# Mutating an antibody Fv against a GNAT family acetyltransferase

The starting design is an antibody Fv that sits along a strand of its target, a GNAT family acetyltransferase from Bacillota, with CDR-H3 reaching onto the neighbouring surface. All structures and binding outcomes described here are computed, not measured.

Target sequence: MKSINLINGYKIKLISVDNHKIVDELCEKCSDYYILHAGILPSKEEIDEIFNALPTNKNYEDKFVLGIYKFDNELVGIIDIVRDFPTVGEWMLGLMLIEPQERGNGLGKIIHEALVEWAINLGAKSFRIGVIEENTKGINFWSALGYTKIKEVTMDFAEKTHIVNVMTLQPL

Starting design: VH: QITLKESGPTLVKPTQTLTLTCTVSGFSLTDKSVNWIRQPPGKALEWLGVIWRNGNKRYNAAFMSRLTITKDNSKNQVVLTMNNMDPVDTATYYCARLNQEYFDSLMDYWGQGTLVTVSS VL: DIQMTQSPSSLSASVGDRVTITCKASQDIYILVAWYQQKPGKAPKLLIYDASVRYTGVPDRFSGSGYGTDFTFTISSLQPEDIATYFCQQSYRGTVTFGQGTKLEIK

Structure prediction before any mutation:
Amino acid sequence: MKSINLINGYKIKLISVDNHKIVDELCEKCSDYYILHAGILPSKEEIDEIFNALPTNKNYEDKFVLGIYKFDNELVGIIDIVRDFPTVGEWMLGLMLIEPQERGNGLGKIIHEALVEWAINLGAKSFRIGVIEENTKGINFWSALGYTKIKEVTMDFAEKTHIVNVMTLQPL
Amino acid sequence: QITLKESGPTLVKPTQTLTLTCTVSGFSLTDKSVNWIRQPPGKALEWLGVIWRNGNKRYNAAFMSRLTITKDNSKNQVVLTMNNMDPVDTATYYCARLNQEYFDSLMDYWGQGTLVTVSS
Amino acid sequence: DIQMTQSPSSLSASVGDRVTITCKASQDIYILVAWYQQKPGKAPKLLIYDASVRYTGVPDRFSGSGYGTDFTFTISSLQPEDIATYFCQQSYRGTVTFGQGTKLEIK
């Protein structure tokens, strides 16, 4: 994947697995996400799973861990996305974290538009996400981008149990 | 080689406590959740409850005052305890794996079941 | 509590017939319906989940459809080995309820 240039000097590019320290720092800044979802701060093992988790029957060539960088190369966001899962043309957006200070200014929409354009060029027909019911801001964000709910799944996370809204955007 | 097997007494007297053990193989209880379900002879299936990977539980409201589900991850065992048994609790008791990968949720593997008769 | 009302309660059909069984949920449950086959003395076997998705290894003569409250299970061409009781199941919001079952017999 080539670097994608965004408005105002932001960039999207692959994060190297060797760059754990800057990812650890970003995840610590996003403690609100982890407390809401898991009830605890992320362990190093949970942060490593951003890079290491893979669906059954997929290879790491289908997994993209992308960083959102400012003009000064500060990492301000991370994206975990798997192509062609569960089926060809469907892409699973497993995580989208943006540092709290970078939220609420339209950056998320700009990132998503760039991701859609990039994914379409690689054969994507739809995106699929899961949003816990308690994350009302997230639900509103994804709904405003055109995602619609297709099911609910009750799932456990570290110390919590959540109802997850499964939402899809199709056609892209 | 995913299996679940229910074990415990086949005969219980009214007012006694039933304890059943589900022993699992081919998967980890830290990776998959387990349901308990029963079926009275000739009748519909009745869901009793679930114990999730993290140890959280949910019980059917009709049974929750007498029902406890616990597990031991290292022994691959899930235990059902039901107090104050009555003849209407006579049923085949099943444990079933709940598979929840990437927002799917399905009971994909079931034990063969164990018939528990409640009579004096 | 979500009730699943299944119909018919019993059904007799010939080999090669198309068989249709329905379930009605007491409230909107999106697509969260599964269908099971249970043969006498055996545990249930999962056939369909998410209303329409065939479980691995299930023959394509078995299908499901529906959304919201009304759900349908179909066997497109009945085979002798399909003699069983069939159940629908909901799993909306972390609780589970089964339909009463449909006993299917061959004429």
């Amino acid at each position: 994947m080539k670097s994608i240039n965004l408005i105002n000097g932001y960039k999207i590019k692959l994060i190297s697995v060797d760059n754990h320290k800057i990812v650890d720092e970003l995840c610590e800044k996003c403690s609100d996400y982890y407390i809401l979802h898991a009830g605890i701060l992320p362990s190093k093992e949970e942060i490593d799973e951003i890079f290491n988790a893979l669906p059954t029957n997929k290879n790491y060539e289908d997994k993209f861990v992308l960083g959102i960088y400012k003009f000064d190369n500060e990492l301000v966001g991370i994206i975990d996305i798997v192509r062609d899962f569960p089926t060809v043309g469907e892409w699973m957006l497993g995580l989208m974290l943006i540092e709290p200070q970078e939220r609420g200014n339209g950056l998320g929409k700009i990132i998503h538009e760039a991701l859609v354009e990039w994914a379409i060029n690689l054969g994507a027909k739809s995106f699929r996400i899961g949003v816990i019911e308690e994350n009302t801001k997230g639900i509103n964000f994804w709904s405003a981008l055109g995602y619609t709910k297709i099911k609910e799944v009750t799932m456990d996370f570290a110390e919590k149990t959540h109802i997850v809204n499964v939402m899809t955007l199709q056609p892209l | 080689q995913i299996t679940l097997k229910e074990s415990g007494p086949t005969l219980v007297k009214p007012t006694q406590t039933l304890t059943l053990t589900c022993t699992v193989s081919g998967f980890s209880l830290t990776d998959k959740s387990v349901n308990w379900i029963r079926q009275p002879p000739g009748k519909a299936l009745e869901w009793l409850g679930v114990i999730w990977r993290n140890g959280n539980k949910r019980y059917n409201a009709a049974f929750m005052s007498r029902l406890t589900i616990t597990k031991d991850n290292s022994k691959n065992q899930v235990v059902l305890t039901m107090n104050n048994m009555d003849p209407v609790d006579t049923a085949t008791y099943y444990c079933a794996r709940l598979n929840q990968e990437y927002f799917d949720s399905l009971m994909d593997y079931w034990g063969q079941g164990t018939l528990v008769t409640v009579s004096s | 509590d979500i009730q699943m009302t299944q119909s018919p309660s019993s059904l007799s059909a010939s080999v090669g017939d198309r068989v249709t069984i329905t379930c009605k949920a007491s409230q909107d449950i999106y697509i969260l319906v599964a269908w099971y086959q249970q043969k006498p003395g055996k545990a249930p076997k999962l056939l369909i989940y998410d209303a329409s998705v065939r479980y691995t290894g299930v023959p394509d003569r078995f299908s499901g459809s529906g959304y919201g409250t009304d759900f349908t299970f179909t066997i497109s061409s009945l085979q002798p080995e399909d003699i069983a009781t069939y159940f629908c199941q909901q799993s909306y919001r972390g609780t589970v309820t089964f339909g009463q079952g449909t006993k299917l017999e061959i004429k």

Residues are numbered sequentially along each chain, not by an antibody scheme. The light chain meets target K149 to T154, with salt bridges from light D50 to target K151 and from light R93 to target E133 and E152. Heavy W52, R53 and N54 gather around target D156. Heavy Y102 and F103 rest on a largely hydrophobic surface that includes target F85, M92 and V164.

Each round mutates the parent sequence, which is the best design so far.

## Round 1: light D50A

Light D50, in CDR-L2, pairs with target K151. With alanine there, predicted affinity falls sharply, and the parent sequence stays. The model cannot place the variant reliably, which suggests that the salt bridge helps anchor the light chain.

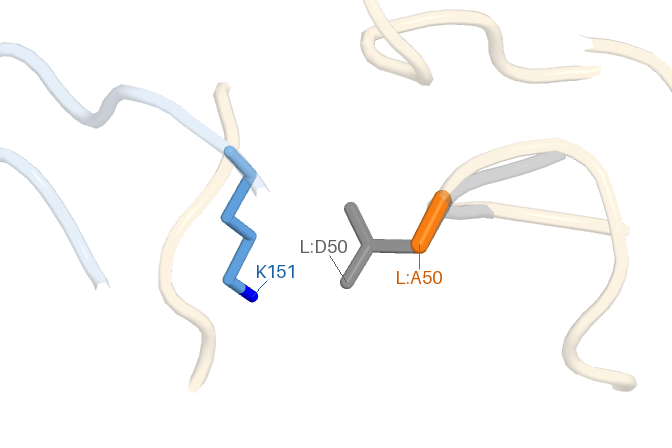
Light D50A overlaid on the parent pose near target K151, with the old side chain gray, the new one orange and the target blue. Dashes in these pictures mark polar contacts in a single prediction; a bond that most other predictions lack is treated as absent in the text.

## Round 2: heavy F103D

Heavy F103, in CDR-H3, lies against target M92, G130, M155, V164 and V166, and its backbone hydrogen-bonds to target K151. The variant is predicted to bind far more weakly and is discarded. No dependable binding mode emerges, probably because burying a carboxylate among nonpolar groups is costly.

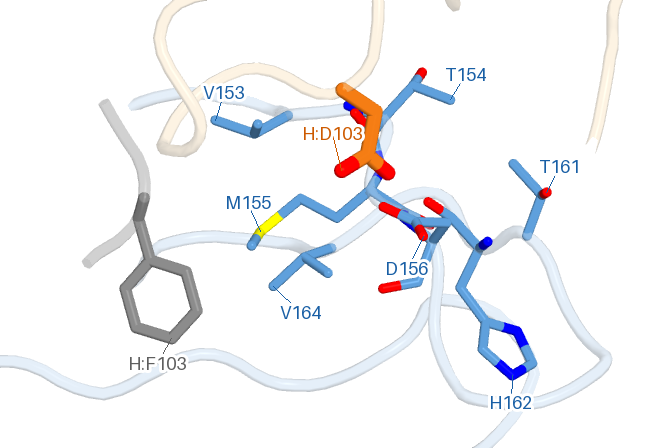
Heavy F103D overlaid on the parent pose, with target residues including V153, M155 and V164.

## Round 3: light Y30G

Light Y30, in CDR-L1, covers target K149, I150 and K151. The glycine variant outperforms in silico and becomes the parent sequence. Glycine makes no lasting target contact, and light L32 loses touch with target E152, so the contacts do not explain the gain. The loop may settle more easily without a bulky side chain.

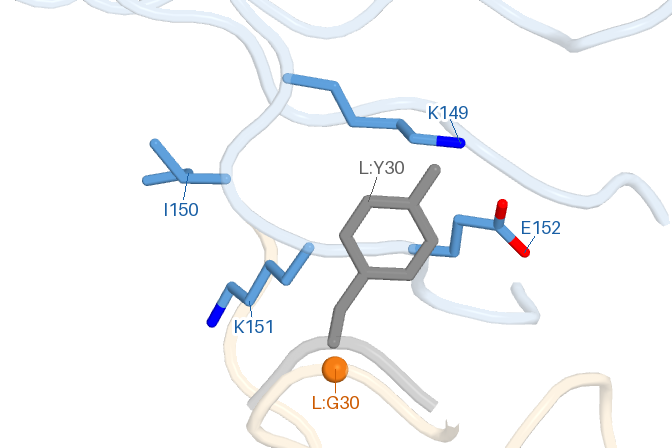
Light Y30G beside target K149, I150, K151 and E152.

## Round 4: heavy W52Y + light R93K

Heavy W52, in CDR-H2, rests on target T154 and D156. Light R93, in CDR-L3, bridges target E133 and E152 and touches I163. Predicted affinity falls, and neither mutation is kept.

Tyrosine retains only target D156, while lysine loses the salt bridges and just grazes target T154. Heavy Y102 gains contacts as heavy F103 loses some. Lysine may be unable to span the glutamates as arginine's broad guanidinium group does, but either mutation could be responsible.

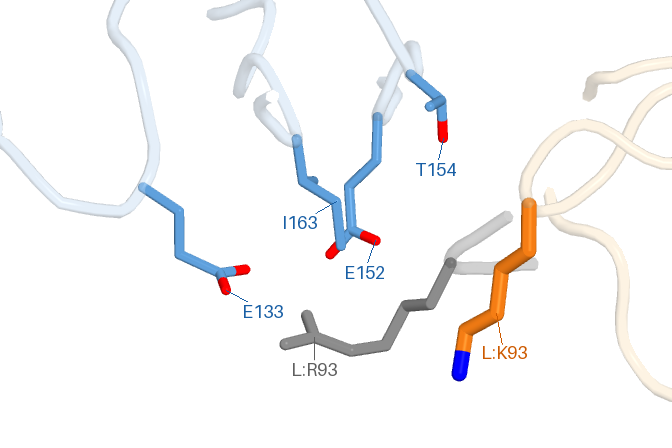
Light R93K with target E133, E152, T154 and I163.

## Round 5: heavy R53H

Heavy R53 holds target D156 through a salt bridge and a hydrogen bond to its backbone. By the model, the variant is much less likely to bind, so arginine stays. Histidine scarcely reaches the aspartate, and heavy N54 loses hydrogen bonds, although heavy D104 gains a salt bridge to target R128. A shorter, mostly neutral side chain probably loosens this part of CDR-H2.

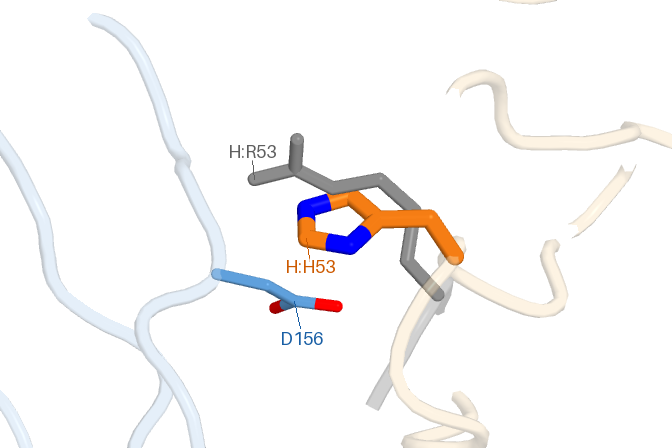
Heavy R53H beside target D156.

## Round 6: heavy N54D

Heavy N54 contacts target D156 and hydrogen-bonds to the backbone of target F157 and K160. The variant underperforms badly in silico and is dropped. Its placement is uncertain. Aspartate lacks the amide that donates hydrogen bonds, and its charge may repel target D156.

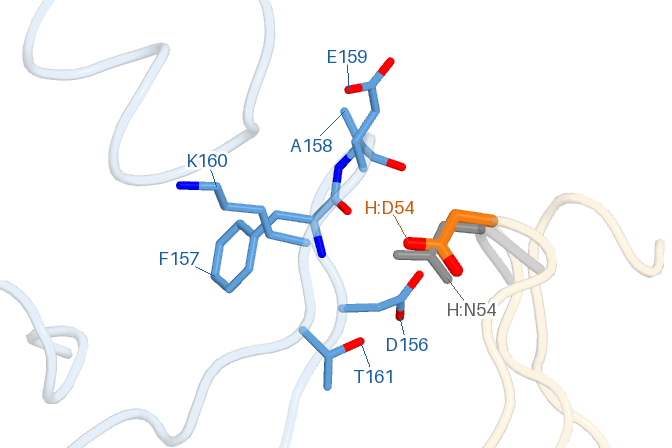
Heavy N54D overlaid on the parent pose, beside target D156 through T161.

## Round 7: heavy W52F

Heavy W52 lies against target T154 and D156. Predicted affinity rises sharply, and the mutation joins light Y30G in the parent sequence. Phenylalanine keeps those contacts and adds target T161. Elsewhere, heavy R58 hydrogen-bonds to target T154, heavy Y102 bonds to target K63, and heavy E101 meets target P55. The smaller ring plausibly lets the heavy loops seat better while still covering the strand.

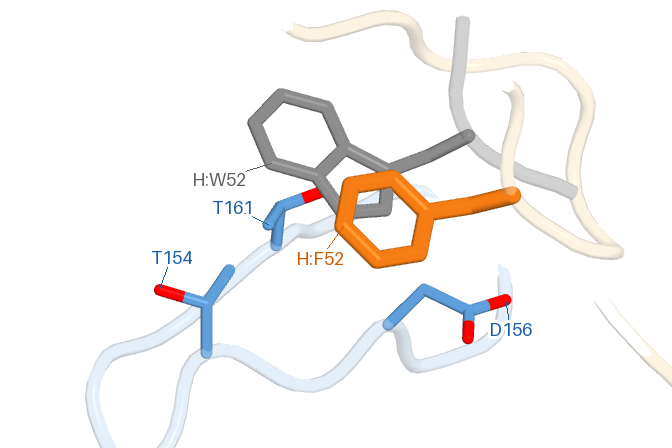
Heavy W52F with target T154, D156 and T161.

## Round 8: light G30R

Light G30 now just brushes target I150. The arginine variant is predicted to bind more weakly, so glycine remains. Arginine reaches target K149 and I150 but brings its positive charge near that lysine, and light L32, light Y92 and heavy N54 lose contacts. Repulsion may contribute, although the earlier result with tyrosine suggests that bulk itself is unhelpful.

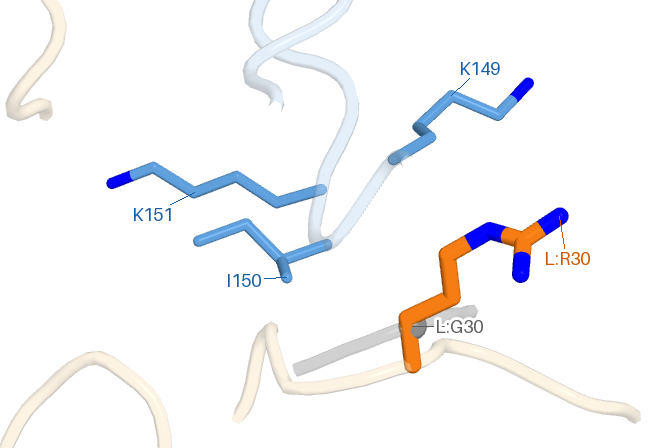
Light G30R beside target K149, I150 and K151.

## Round 9: heavy Y102R + light S91D

Heavy Y102 nestles among target P55, D80, V82, F85, M92 and G94, hydrogen-bonding to K63 and D80. Light S91 only skims target E152. Predicted affinity falls steeply, and the parent sequence stands.

Arginine instead lies against target F85 and P86, with a backbone hydrogen bond to R128, while the aspartate finds no stable partner. Vacating the tyrosine's site is a likely cause, though this round cannot separate the mutations.

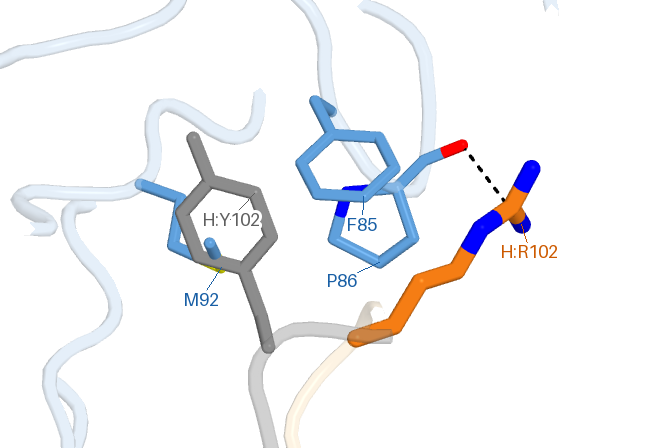
Heavy Y102R near target F85, P86 and M92, with the parent overlaid on the new pose.

## Round 10: heavy Y102L

Heavy Y102, with its ring against target F85 and M92 and its bonds to K63 and D80, now changes alone. The variant is predicted to bind far more weakly and is set aside. Leucine keeps target P55, F85 and M92 but loses the remaining contacts, and heavy F103 also loses packing. Hydrophobicity alone seems insufficient without tyrosine's reach and hydroxyl group.

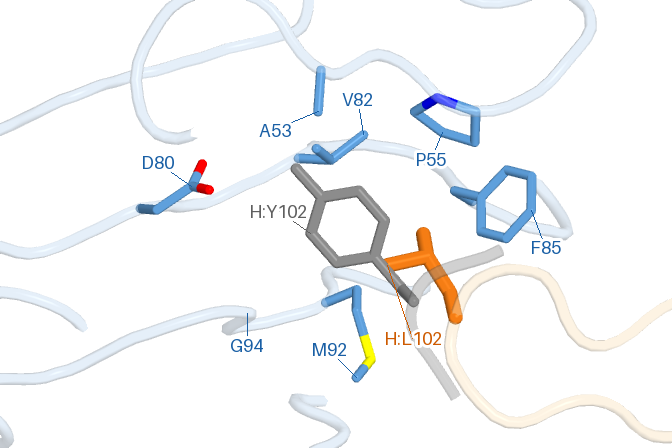
Heavy Y102L among target residues including P55, D80, F85 and M92.

## Round 11: light D50A + light R93Y

Light D50 now pairs with target R128 as well as K151. Light R93 bridges target E133 and E152, and its backbone bonds to E152 and T154. The model finds the variant far less likely to bind, and it is rejected. No reliable pose is found. Light D50A was damaging alone in round 1 and may suffice here, leaving the tyrosine's effect unknown.

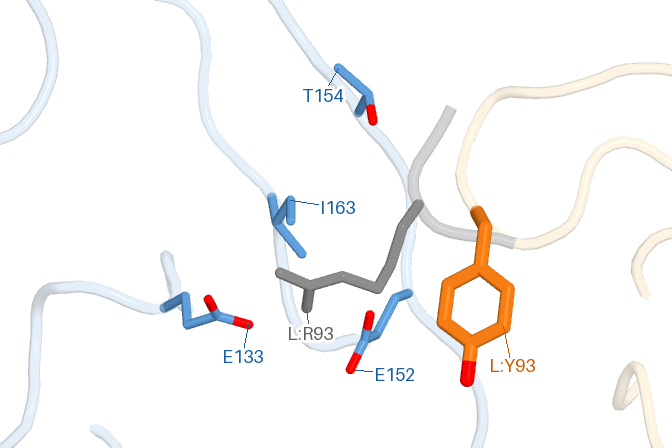
Light R93Y with target E133, E152, T154 and I163.

## Round 12: light I31Y

Light I31 touches target I150 and K151 and shares a backbone hydrogen bond with I150. Tyrosine underperforms by a wide margin in silico, so isoleucine stays. The ring touches the same residues, but a side-chain hydrogen bond replaces the backbone one, and heavy F52, R58 and Y102 lose contacts. The added bulk may shift the whole Fv.

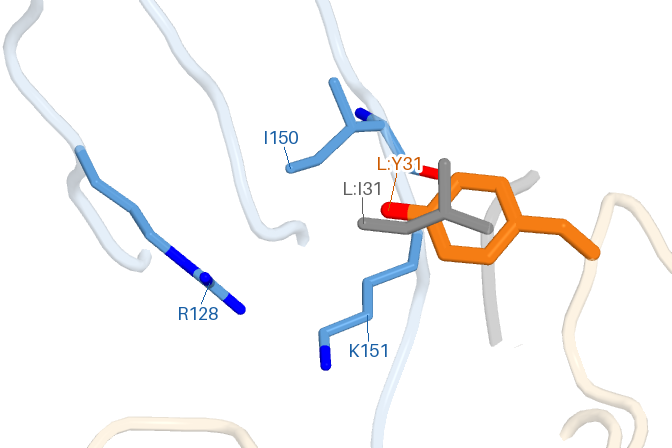
Light I31Y near target R128, I150 and K151.

## Round 13: heavy N56D + light Y92E

Heavy N56 hydrogen-bonds to target T161, while light Y92 rests against and bonds to target E152. The variant is predicted to bind more tightly, and both mutations enter the parent sequence.

Aspartate keeps the bond to target T161 and adds packing. Glutamate bonds to the backbone of target E152, despite their like charges. Heavy R53 and N54 gain hydrogen bonds, while heavy R58 and light L32 lose contacts. A better seated CDR-H2 may outweigh these costs, but neither mutation can be credited alone.

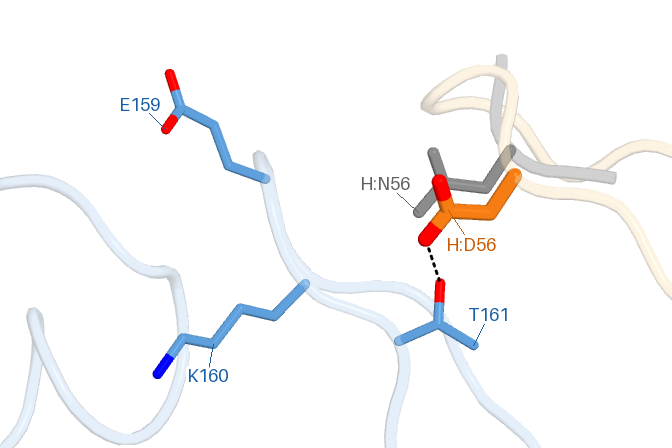
Heavy N56D beside target E159, K160 and T161.

## Round 14: heavy F52V + heavy R53D

Heavy F52 covers target T154, D156 and T161, and heavy R53 pairs with target D156. Predicted affinity falls greatly, and the parent sequence is retained. Valine reaches only target D156, and the new aspartate puts a like charge beside it. Heavy N54 and D56 also lose contacts. Reduced packing and charge reversal may both contribute.

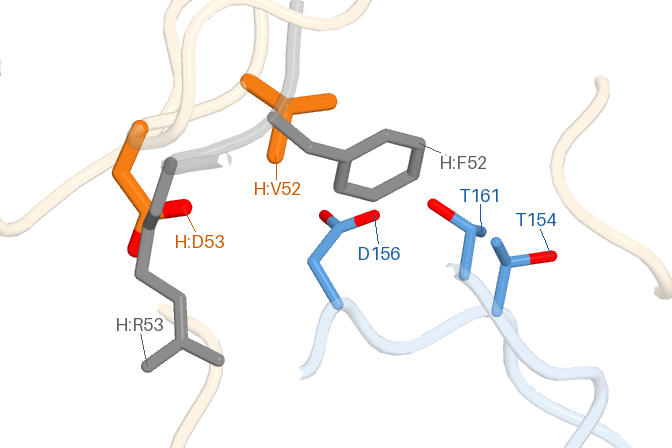
Heavy F52V + heavy R53D with target T154, D156 and T161.

## Round 15: heavy F52T + heavy E101Y

Heavy F52 again starts against target T154, D156 and T161. Heavy E101 touches target P55 and hydrogen-bonds to target T56. The variant underperforms in silico and is not kept.

Threonine retains only target D156, while tyrosine trades the bonds to target T56 for contact with F85. Heavy R58 takes over the salt bridge to target D156 from heavy R53. The missing ring, the lost hydrogen bonds or both could explain the decline.

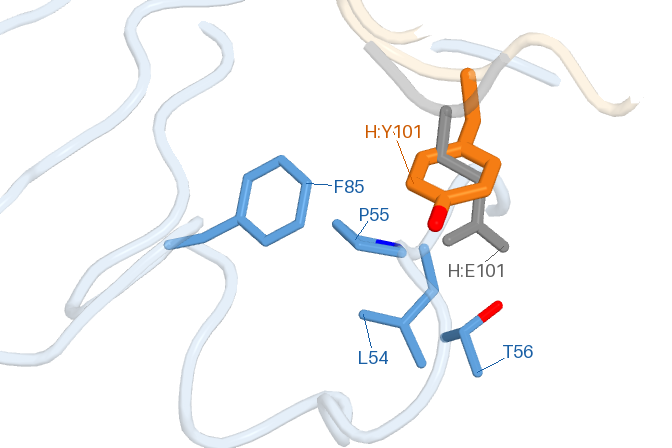
Heavy E101Y near target L54, P55, T56 and F85.

## The final design and what the target favors

The best design comes from round 13 and carries heavy W52F + heavy N56D + light Y30G + light Y92E. It is predicted to bind far more tightly than the starting design, with a confidently modelled interface.

Final design: VH: QITLKESGPTLVKPTQTLTLTCTVSGFSLTDKSVNWIRQPPGKALEWLGVIFRNGDKRYNAAFMSRLTITKDNSKNQVVLTMNNMDPVDTATYYCARLNQEYFDSLMDYWGQGTLVTVSS VL: DIQMTQSPSSLSASVGDRVTITCKASQDIGILVAWYQQKPGKAPKLLIYDASVRYTGVPDRFSGSGYGTDFTFTISSLQPEDIATYFCQQSERGTVTFGQGTKLEIK

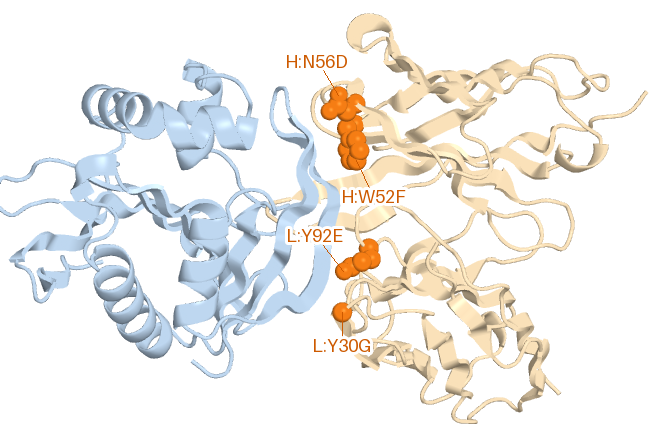
The final complex, with the target pale blue, the binder pale orange and the side chains that differ from the start as orange spheres.

The predictions favor aromatic residues in CDR-H3: phenylalanine at heavy 103 for the hydrophobic surface around target M92, and tyrosine at heavy 102 to combine packing with bonds to target K63 and D80. Around target D156, they favor a compact phenyl ring at heavy 52, arginine at heavy 53 and a neutral amide at heavy 54.

In the light chain, they favor aspartate at 50 facing target R128 and K151, glycine at 30 and isoleucine at 31. Support for light R93, light E92, heavy D56 and heavy E101 comes only from paired mutations. They disfavor extra bulk in CDR-L1, negative charge at heavy 54 or 103, and loss of the salt bridges to target K151 and D156.